The surface this binder covers runs across the strands and adjoining loops of leucine-rich repeat-containing protein 4C isoform X1 from Octopus vulgaris. It offers the aromatic rings of tryptophan, phenylalanine and tyrosine, interspersed with glutamates and a few basic side chains.

The target sequence, which may be one domain of the protein: MFHHVVSYRRSLVLILCTILFLETQADSDICKICTCNSLTTNIDCVHRNLPSIPQPIPTNVEYLTLTWNSISTIKEGAFTGLSNLKELSLFKNKISTIKEGAFTGLSNLKELNLGRNNISTIKEGAFTGISNLNYLSLFENKFSTIKEGTFTGLSNLKYLYLGSNSIPTINEGAFTGLSNLKQL

The starting minibinder, 68 residues long: PSPAARRIEELARRLQAAVEAGDASAETQRDFDEFDRLLEANARSLTREELSQYIRHAPIFKFFLASN

A model of the two together, with the target as the first chain:
Amino acid sequence: MFHHVVSYRRSLVLILCTILFLETQADSDICKICTCNSLTTNIDCVHRNLPSIPQPIPTNVEYLTLTWNSISTIKEGAFTGLSNLKELSLFKNKISTIKEGAFTGLSNLKELNLGRNNISTIKEGAFTGISNLNYLSLFENKFSTIKEGTFTGLSNLKYLYLGSNSIPTINEGAFTGLSNLKQL
Amino acid sequence: PSPAARRIEELARRLQAAVEAGDASAETQRDFDEFDRLLEANARSLTREELSQYIRHAPIFKFFLASN
């Protein structure tokens, strides 16, 4: 009964490696709620009735879809350390405010979809740290104005979608520094 | 592909053609309403690439219809 365990140092090493592997997988609890591929590079959280962004998020993630949930808040540090993330969708959630540093850590993010939320306020510095962003959708939100400097730092932005908001006029300087913009 | 996925693709093609032709008719509006409903209802059965394309285009179609 015990002699096989005591006799096999290789077996103990395999058991310990398995325990360490399982502990590593347990730190990725998002994959119990959402569908993840084997490398956790693609995380599909579509239609999961989520009230908040699941934590922790595996740092290997490249594509994260939180589309069709009830997320109302992006907590400080929600995306910290996700330097591999290329595409983030928060389409059709309940977000009302984008705070300073909301996307901190997303240094390689190319696409951000915030369409069909309740966003009326983008705080100064909200897009700090995502200067590689090419695509930003804010379609169908609750903006009544776009303040000068709102998109500061998005110098690589090619596509910015602001349609279906209640913006009667867009102030001079709202798009200052968007020298690569191809479509508005 | 499921019947819903085929219908979503057909509607997306019709909507794109309507945008290119400047056709903001009641028929185009009905096509959009069906596309939008089917997309939300069937999103979990679409590939990541399909879903990404459709959710990028849905607001563009809606903006076109609201603007014309």
């Amino acid at each position: 009964m015990f002699h096989h365990v005591v006799s096999y140092r290789r077996s103990l090493v395999l058991i310990l490696c398995t325990i360490l592997f399982l502990e590593t997988q347990a730190d990725s609890d998002i994959c119990k709620i959402c569908t993840c591929n084997s490398l956790t590079t693609n995380i599909d959280c579509v239609h999961r009735n989520l009230p908040s962004i699941p934590q922790p998020i595996p740092t290997n993630v490249e594509y994260l879809t939180l589309t069709w949930n009830s997320i109302s808040t992006i907590k400080e540090g929600a995306f910290t350390g996700l330097s591999n993330l290329k595409e983030l969708s928060l389409f059709k959630n309940k977000i009302s405010t984008i705070k300073e540093g909301a996307f901190t850590g997303l240094s390689n993010l190319k696409e951000l979809n915030l369409g069909r939320n309740n966003i009326s306020t983008i705080k100064e510095g909200a897009f700090t740290g995502i200067s590689n962003l090419n695509y930003l959708s804010l379609f169908e939100n609750k903006f009544s104005t776009i303040k000068e400097g709102t998109f500061t730092g998005l110098s690589n932005l090619k596509y910015l979608y602001l349609g279906s908001n209640s913006i009667p006029t867009i102030n001079e300087g709202a798009f200052t520094g968007l020298s690569n913009l191809k479509q508005l | 592909p499921s019947p819903a996925a085929r219908r979503i693709e057909e509607l997306a093609r019709r909507l794109q053609a309507a945008v290119e032709a400047g056709d903001a008719s009641a028929e185009t509006q009905r096509d959009f309403d069906e596309f939008d409903r089917l997309l939300e209802a069937n999103a979990r059965s679409l590939t990541r690439e399909e879903l990404s394309q459709y959710i990028r285009h849905a607001p563009i179609f809606k903006f076109f219809l609201a603007s014309n």

All structures and outcomes here are computed predictions, with no experiment behind them.

The binder's second helix lies against the target loops bearing Val46, His47 and Trp68, while its third runs from target Tyr63 and Glu87 toward Phe139 and Glu140. Each design is made from the best design so far. Replaced residues always belong to the binder, and their contact partners to the target.

The first design makes three replacements in helix 3: Leu51→Arg, Arg56→His and Phe63→Arg. Leu51 grazes Val46, Thr65 and Trp68, Arg56 pairs with Glu111 and rests on Tyr135, and Phe63 covers Gly163. With these replacements, the binder is predicted to grip the target worse. Arg51 gains a salt bridge to Asp44, His56 hydrogen-bonds to Glu111 and Tyr135, and Arg63 only brushes Gln183. The new polar contacts apparently do not repay what is lost.

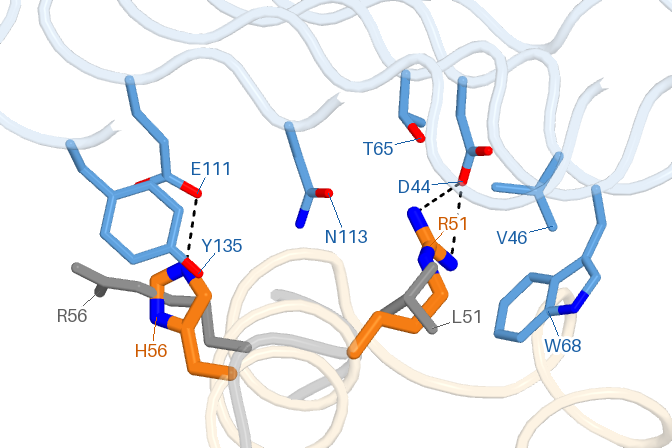
Arg56→His and Leu51→Arg, with old side chains gray, new ones orange, and target residues, including Asp44, Glu111 and Tyr135, blue. The close-ups each come from a single predicted structure, whose polar contacts are dashed; the description keeps to bonds found in a majority of the models.

The second design combines Glu40→Ile, Arg44→Ala and Arg56→Leu. Glu40 hydrogen-bonds to Trp68 and, through a backbone contact, to His47; Arg44 lies on Val46 and His47; Arg56 pairs with Glu111. Against the best design so far, the variant is expected to bind far more weakly. It has no reliable placement on the target. Lost polar bonds may matter, though no single replacement can be blamed.

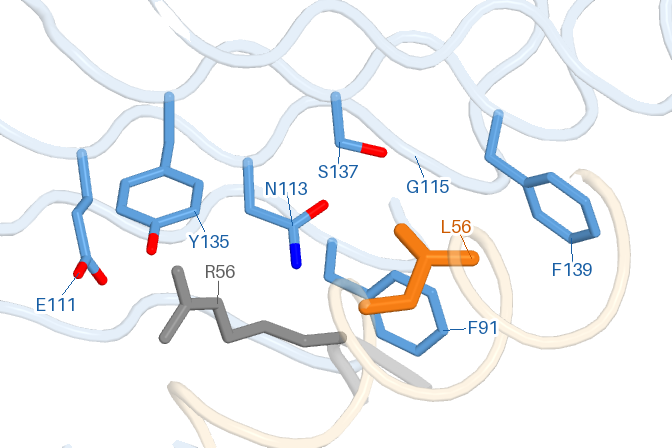
Arg56→Leu near target Glu111, Tyr135 and Phe139.

Next come Leu39→Val, Arg48→Met and Leu51→Lys. Leu39 leans on Trp68, binder Arg48 rests on Tyr63 and pairs with Glu87, and Leu51 skims the surface near Val46. Under these replacements, computed affinity falls sharply. The binding arrangement becomes uncertain, perhaps in part because valine has less reach and methionine cannot form a salt bridge.

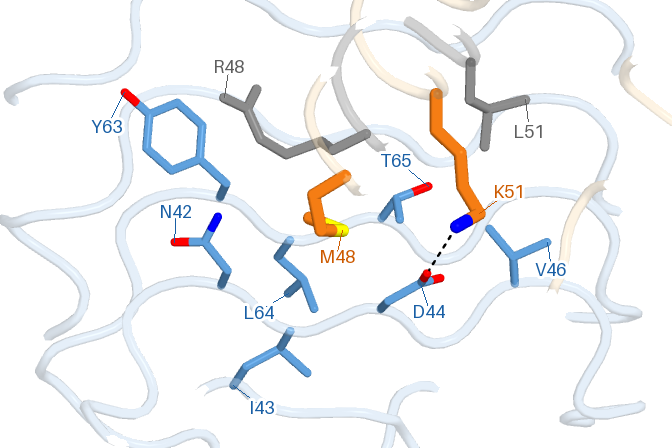
Arg48→Met and Leu51→Lys near target Asp44, Val46 and Tyr63.

Ala43→Gly removes a methyl group that sits against Trp68. Following this replacement, the binder is predicted to bind much more weakly. No dependable complex emerges. Glycine both leaves the ring less covered and tends to loosen helices, and either effect could contribute.

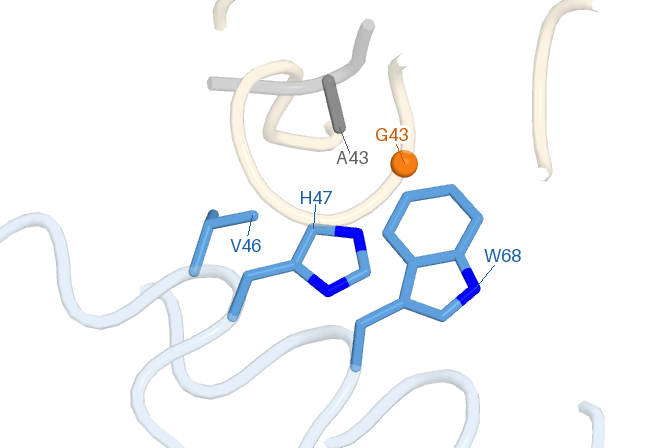
Ala43→Gly, laid onto the earlier pose, with target Val46, His47 and Trp68.

Phe63→Arg now appears alone, at the ring covering Gly163. With it, the modelled grip is far worse. The binder's position is left unresolved. The contacts do not explain why this replacement costs more alone than it does within the first design.

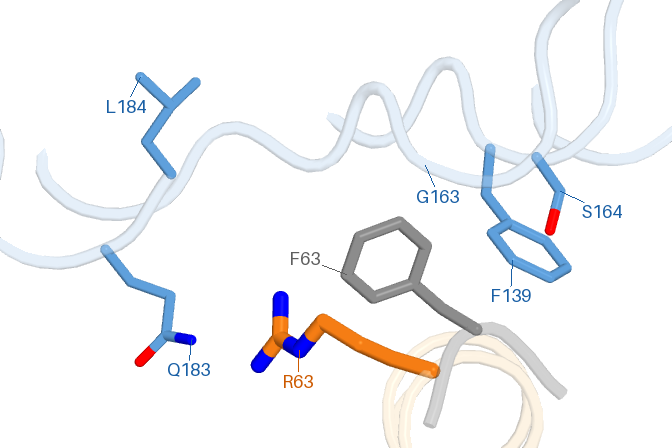
Phe63→Arg near target Gly163, Ser164 and Gln183.

Arg44→Met changes a side chain that lies on Val46 and His47, close to the like charge of target Arg48. Beside the best design so far, this variant is predicted to bind far more weakly. It finds no clear docking position. Removing a possible repulsion is evidently not enough, and arginine's length or polar tip may be useful here.

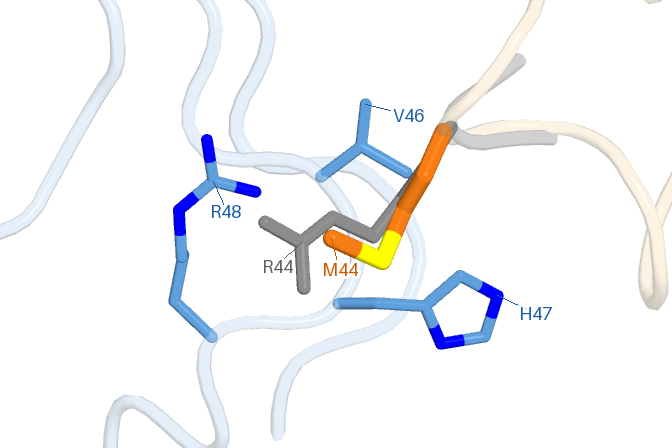
Arg44→Met beside target Val46, His47 and Arg48.

Leu51→Lys, by itself, puts a charge where leucine lightly meets Val46, Thr65 and Trp68. Under this replacement, predicted affinity drops steeply. Lys51 forms a salt bridge with Asp44 and lies against Val46, just as Arg51 does. Both occur in poorer designs, suggesting that this ion pair is no substitute for a nonpolar side chain.

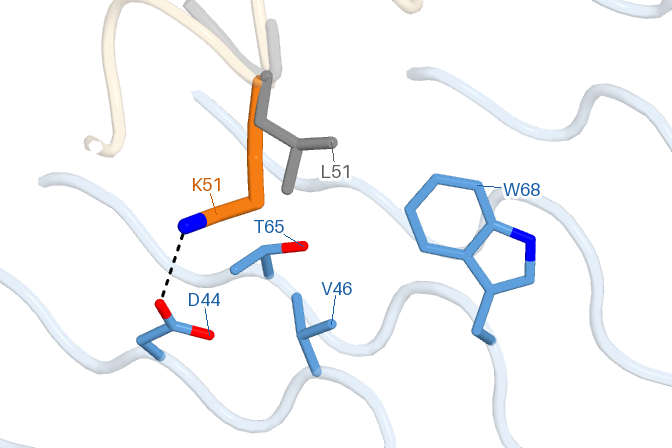
Leu51→Lys with target Asp44, Val46, Thr65 and Trp68.

Leu39→Met, Ala43→Trp and Ile55→Ser alter three residues that surround Trp68, with Ile55 also touching Phe91. Following these replacements, computed binding is much weaker. No trustworthy placement remains. Added bulk at one position and lost hydrocarbon at another plausibly spoil the fit around the target's tryptophan.

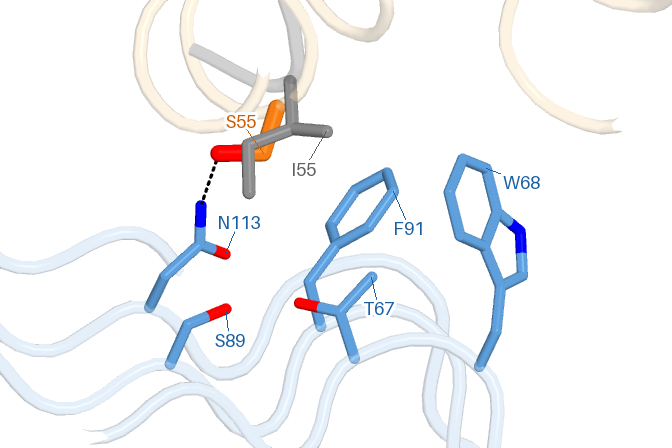
Ile55→Ser near target Thr67, Trp68 and Phe91.

Arg56→His, taken alone, changes the residue that pairs with Glu111 and lies along Tyr135. With histidine there, the binder is expected to grip worse. His56 keeps the Tyr135 contact but loses the salt bridge, a likely cost of a shorter, mostly neutral side chain.

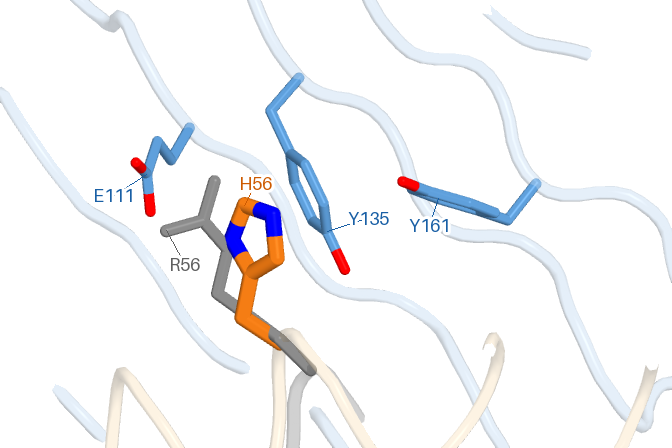
Arg56→His with target Glu111, Tyr135 and Tyr161.

Another design joins Ala43→Gln, Arg44→Val and Ile55→Leu, at residues that together cover Val46, His47, Trp68 and Phe91. Compared with the best design so far, still the starting one, it is predicted to bind far more weakly. Its contacts cannot be assigned with confidence, but the altered shapes may fit these loops poorly.

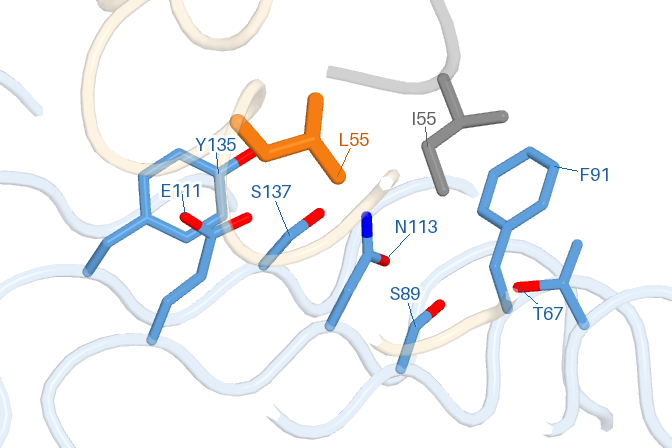
Ile55→Leu, laid onto the earlier pose, near target Thr67, Ser89 and Phe91.

Ser45→Ala, Arg56→His and Ala58→Ile come together. Ser45 has no lasting target contact, Arg56 pairs with Glu111, and Ala58 just reaches Arg116. Under these replacements, predicted affinity goes up, and all three are carried forward. Ile58 settles on Phe91, while His56 hydrogen-bonds to Glu111 and rests on Tyr135. Elsewhere, binder Glu40 gains a salt bridge to Lys92, and binder Phe63 leaves Gly163. Since His56 alone is unfavorable, the gain probably comes from the new nonpolar contact, from Ala45 steadying its helix, or from both.

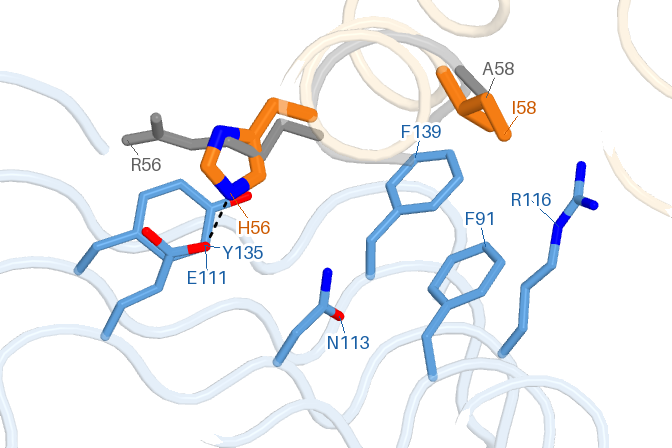
Arg56→His and Ala58→Ile among target Phe91, Glu111, Arg116 and Tyr135.

On this background come Ala43→Gly, Ile58→Val and Lys62→Asp. Ala43 touches Trp68, Ile58 touches Phe91, and Lys62 lies on Phe139 near Arg116, pairing with Glu140. Following these replacements, modelled binding is much weaker. There is no convincing bound arrangement. Aspartate may repel Glu140, but Gly43, already costly alone, could account for the loss.

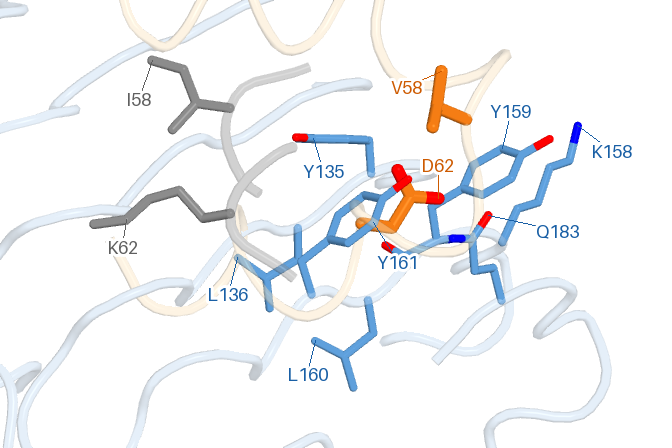
Lys62→Asp and Ile58→Val, laid onto the earlier pose, with target Tyr135, Lys158 and Tyr161.

Pro59→Glu replaces a ring that rests on Phe139 and Tyr161. With it, the predicted grip is about the same, and proline stays. Glu59 keeps the Phe139 contact and hydrogen-bonds to Asn113, Tyr135 and Ser137. Binder His56 also bonds to Tyr135, while binder Glu40 loses Lys92. The new bonds may merely offset lost contacts and the cost of stripping water from a carboxylate.

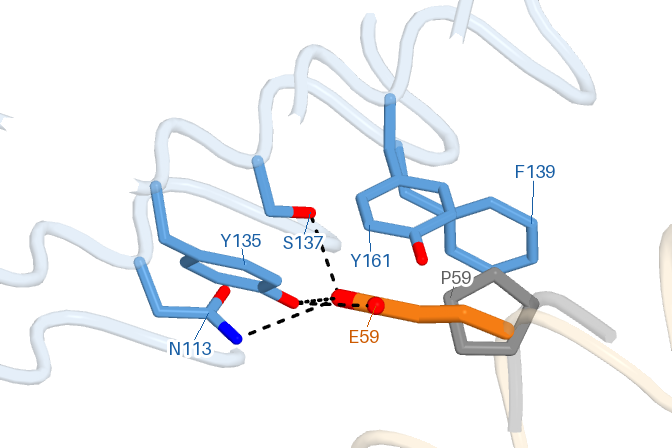
Pro59→Glu with target Asn113, Tyr135, Ser137 and Phe139.

Arg48→Tyr changes the binder residue that lies on Tyr63 and pairs with Glu87. Against the best design so far, the variant is computed to bind far more weakly. The binder shifts, placing Tyr48 on Gly163 and pulling its Leu39 and Glu40 contacts off Trp68. The arginine therefore seems to help hold the helices in register.

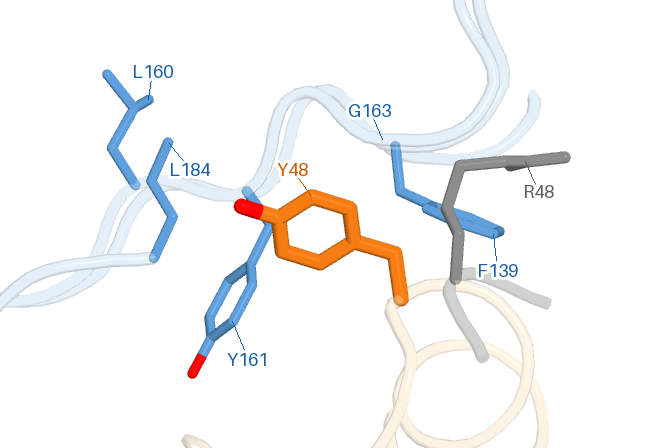
Arg48→Tyr, with the old binder laid onto the new pose, near target Phe139, Tyr161 and Gly163.

His56→Arg returns the original residue to a site where histidine bonds to Glu111 and touches Tyr135. Under this replacement, expected affinity rises, and arginine is kept. It restores the Glu111 salt bridge and retains Tyr135, although binder Glu40 loses Lys92. Arginine now outperforms histidine on two backgrounds, which points to a preference for positive charge here.

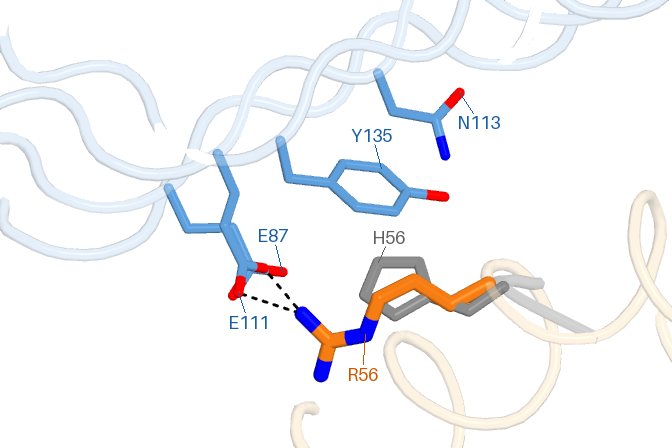
His56→Arg with target Glu87, Glu111 and Tyr135.

Ser52→Arg lengthens a side chain that hydrogen-bonds to Glu87. Following this replacement, the binder is predicted to bind more strongly, and the change is kept. Arg52 forms salt bridges with both Glu87 and Glu111, probably because it has the reach and charge to span the acidic pair.

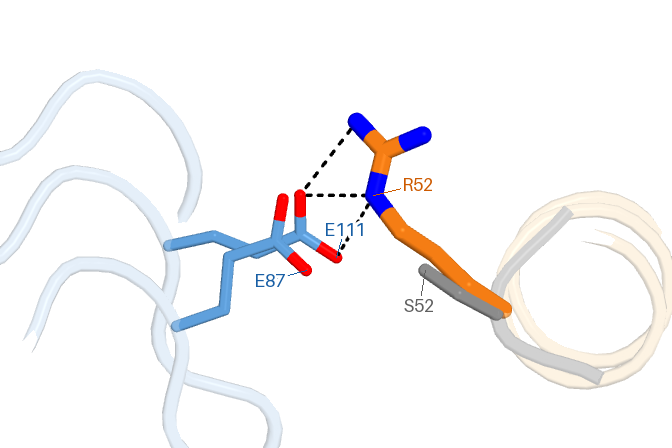
Ser52→Arg with target Glu87 and Glu111.

Ile55→Phe puts a ring where isoleucine meets Trp68 and Phe91. With it, the computed grip is far worse. The binder has no well-defined placement, so crowding between the aromatic rings is a plausible but unconfirmed cause.

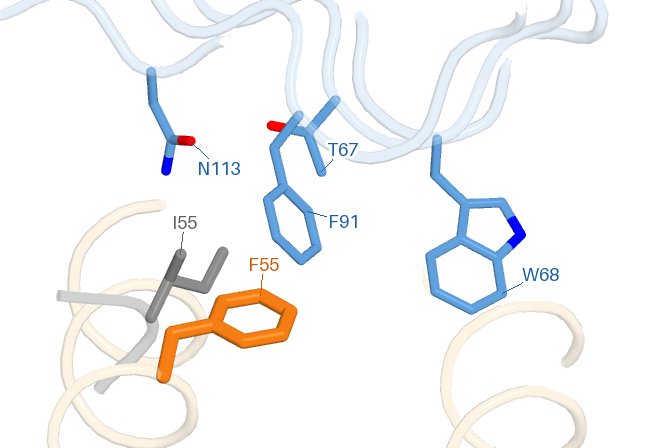
Ile55→Phe near target Trp68, Phe91 and Asn113.

The best design overall carries Ser45→Ala, Ser52→Arg and Ala58→Ile. It has a confidently modelled interface and is predicted to bind far better than the start.

Its sequence: PSPAARRIEELARRLQAAVEAGDASAETQRDFDEFDRLLEANARALTREELRQYIRHIPIFKFFLASN

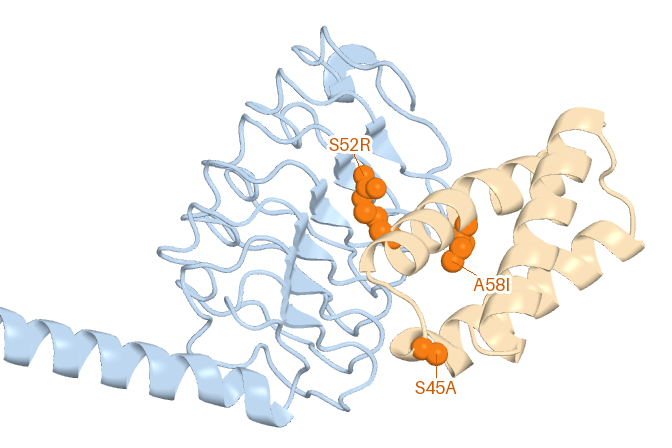
The whole final complex, with the target pale blue, the binder pale orange, and side chains that differ from the start as orange spheres.

The predictions favor a binder that meets the target's glutamates with long, positive side chains: arginines at 48, 52 and 56 for Glu87 and Glu111 and, less certainly, lysine at 62 for Glu140. They also favor closely fitted aliphatic groups on its rings, with binder Leu39, Ala43, Leu51 and Ile55 around Trp68, and Ile58 on Phe91 and Phe139. Binder Asp36 and Glu40 add polar links to Arg116 and Trp68, though neither is tested alone, and position 59 accepts proline or glutamate.

They disfavor glycine at 43, positive charge at 51, phenylalanine at 55, and giving up the binder's arginines at 44, 48 or 56. Arginine at 63 also fares poorly, for reasons the contacts leave open. Added charge serves best in these models where it reaches the paired glutamates and leaves the nonpolar cover of target Trp68 intact.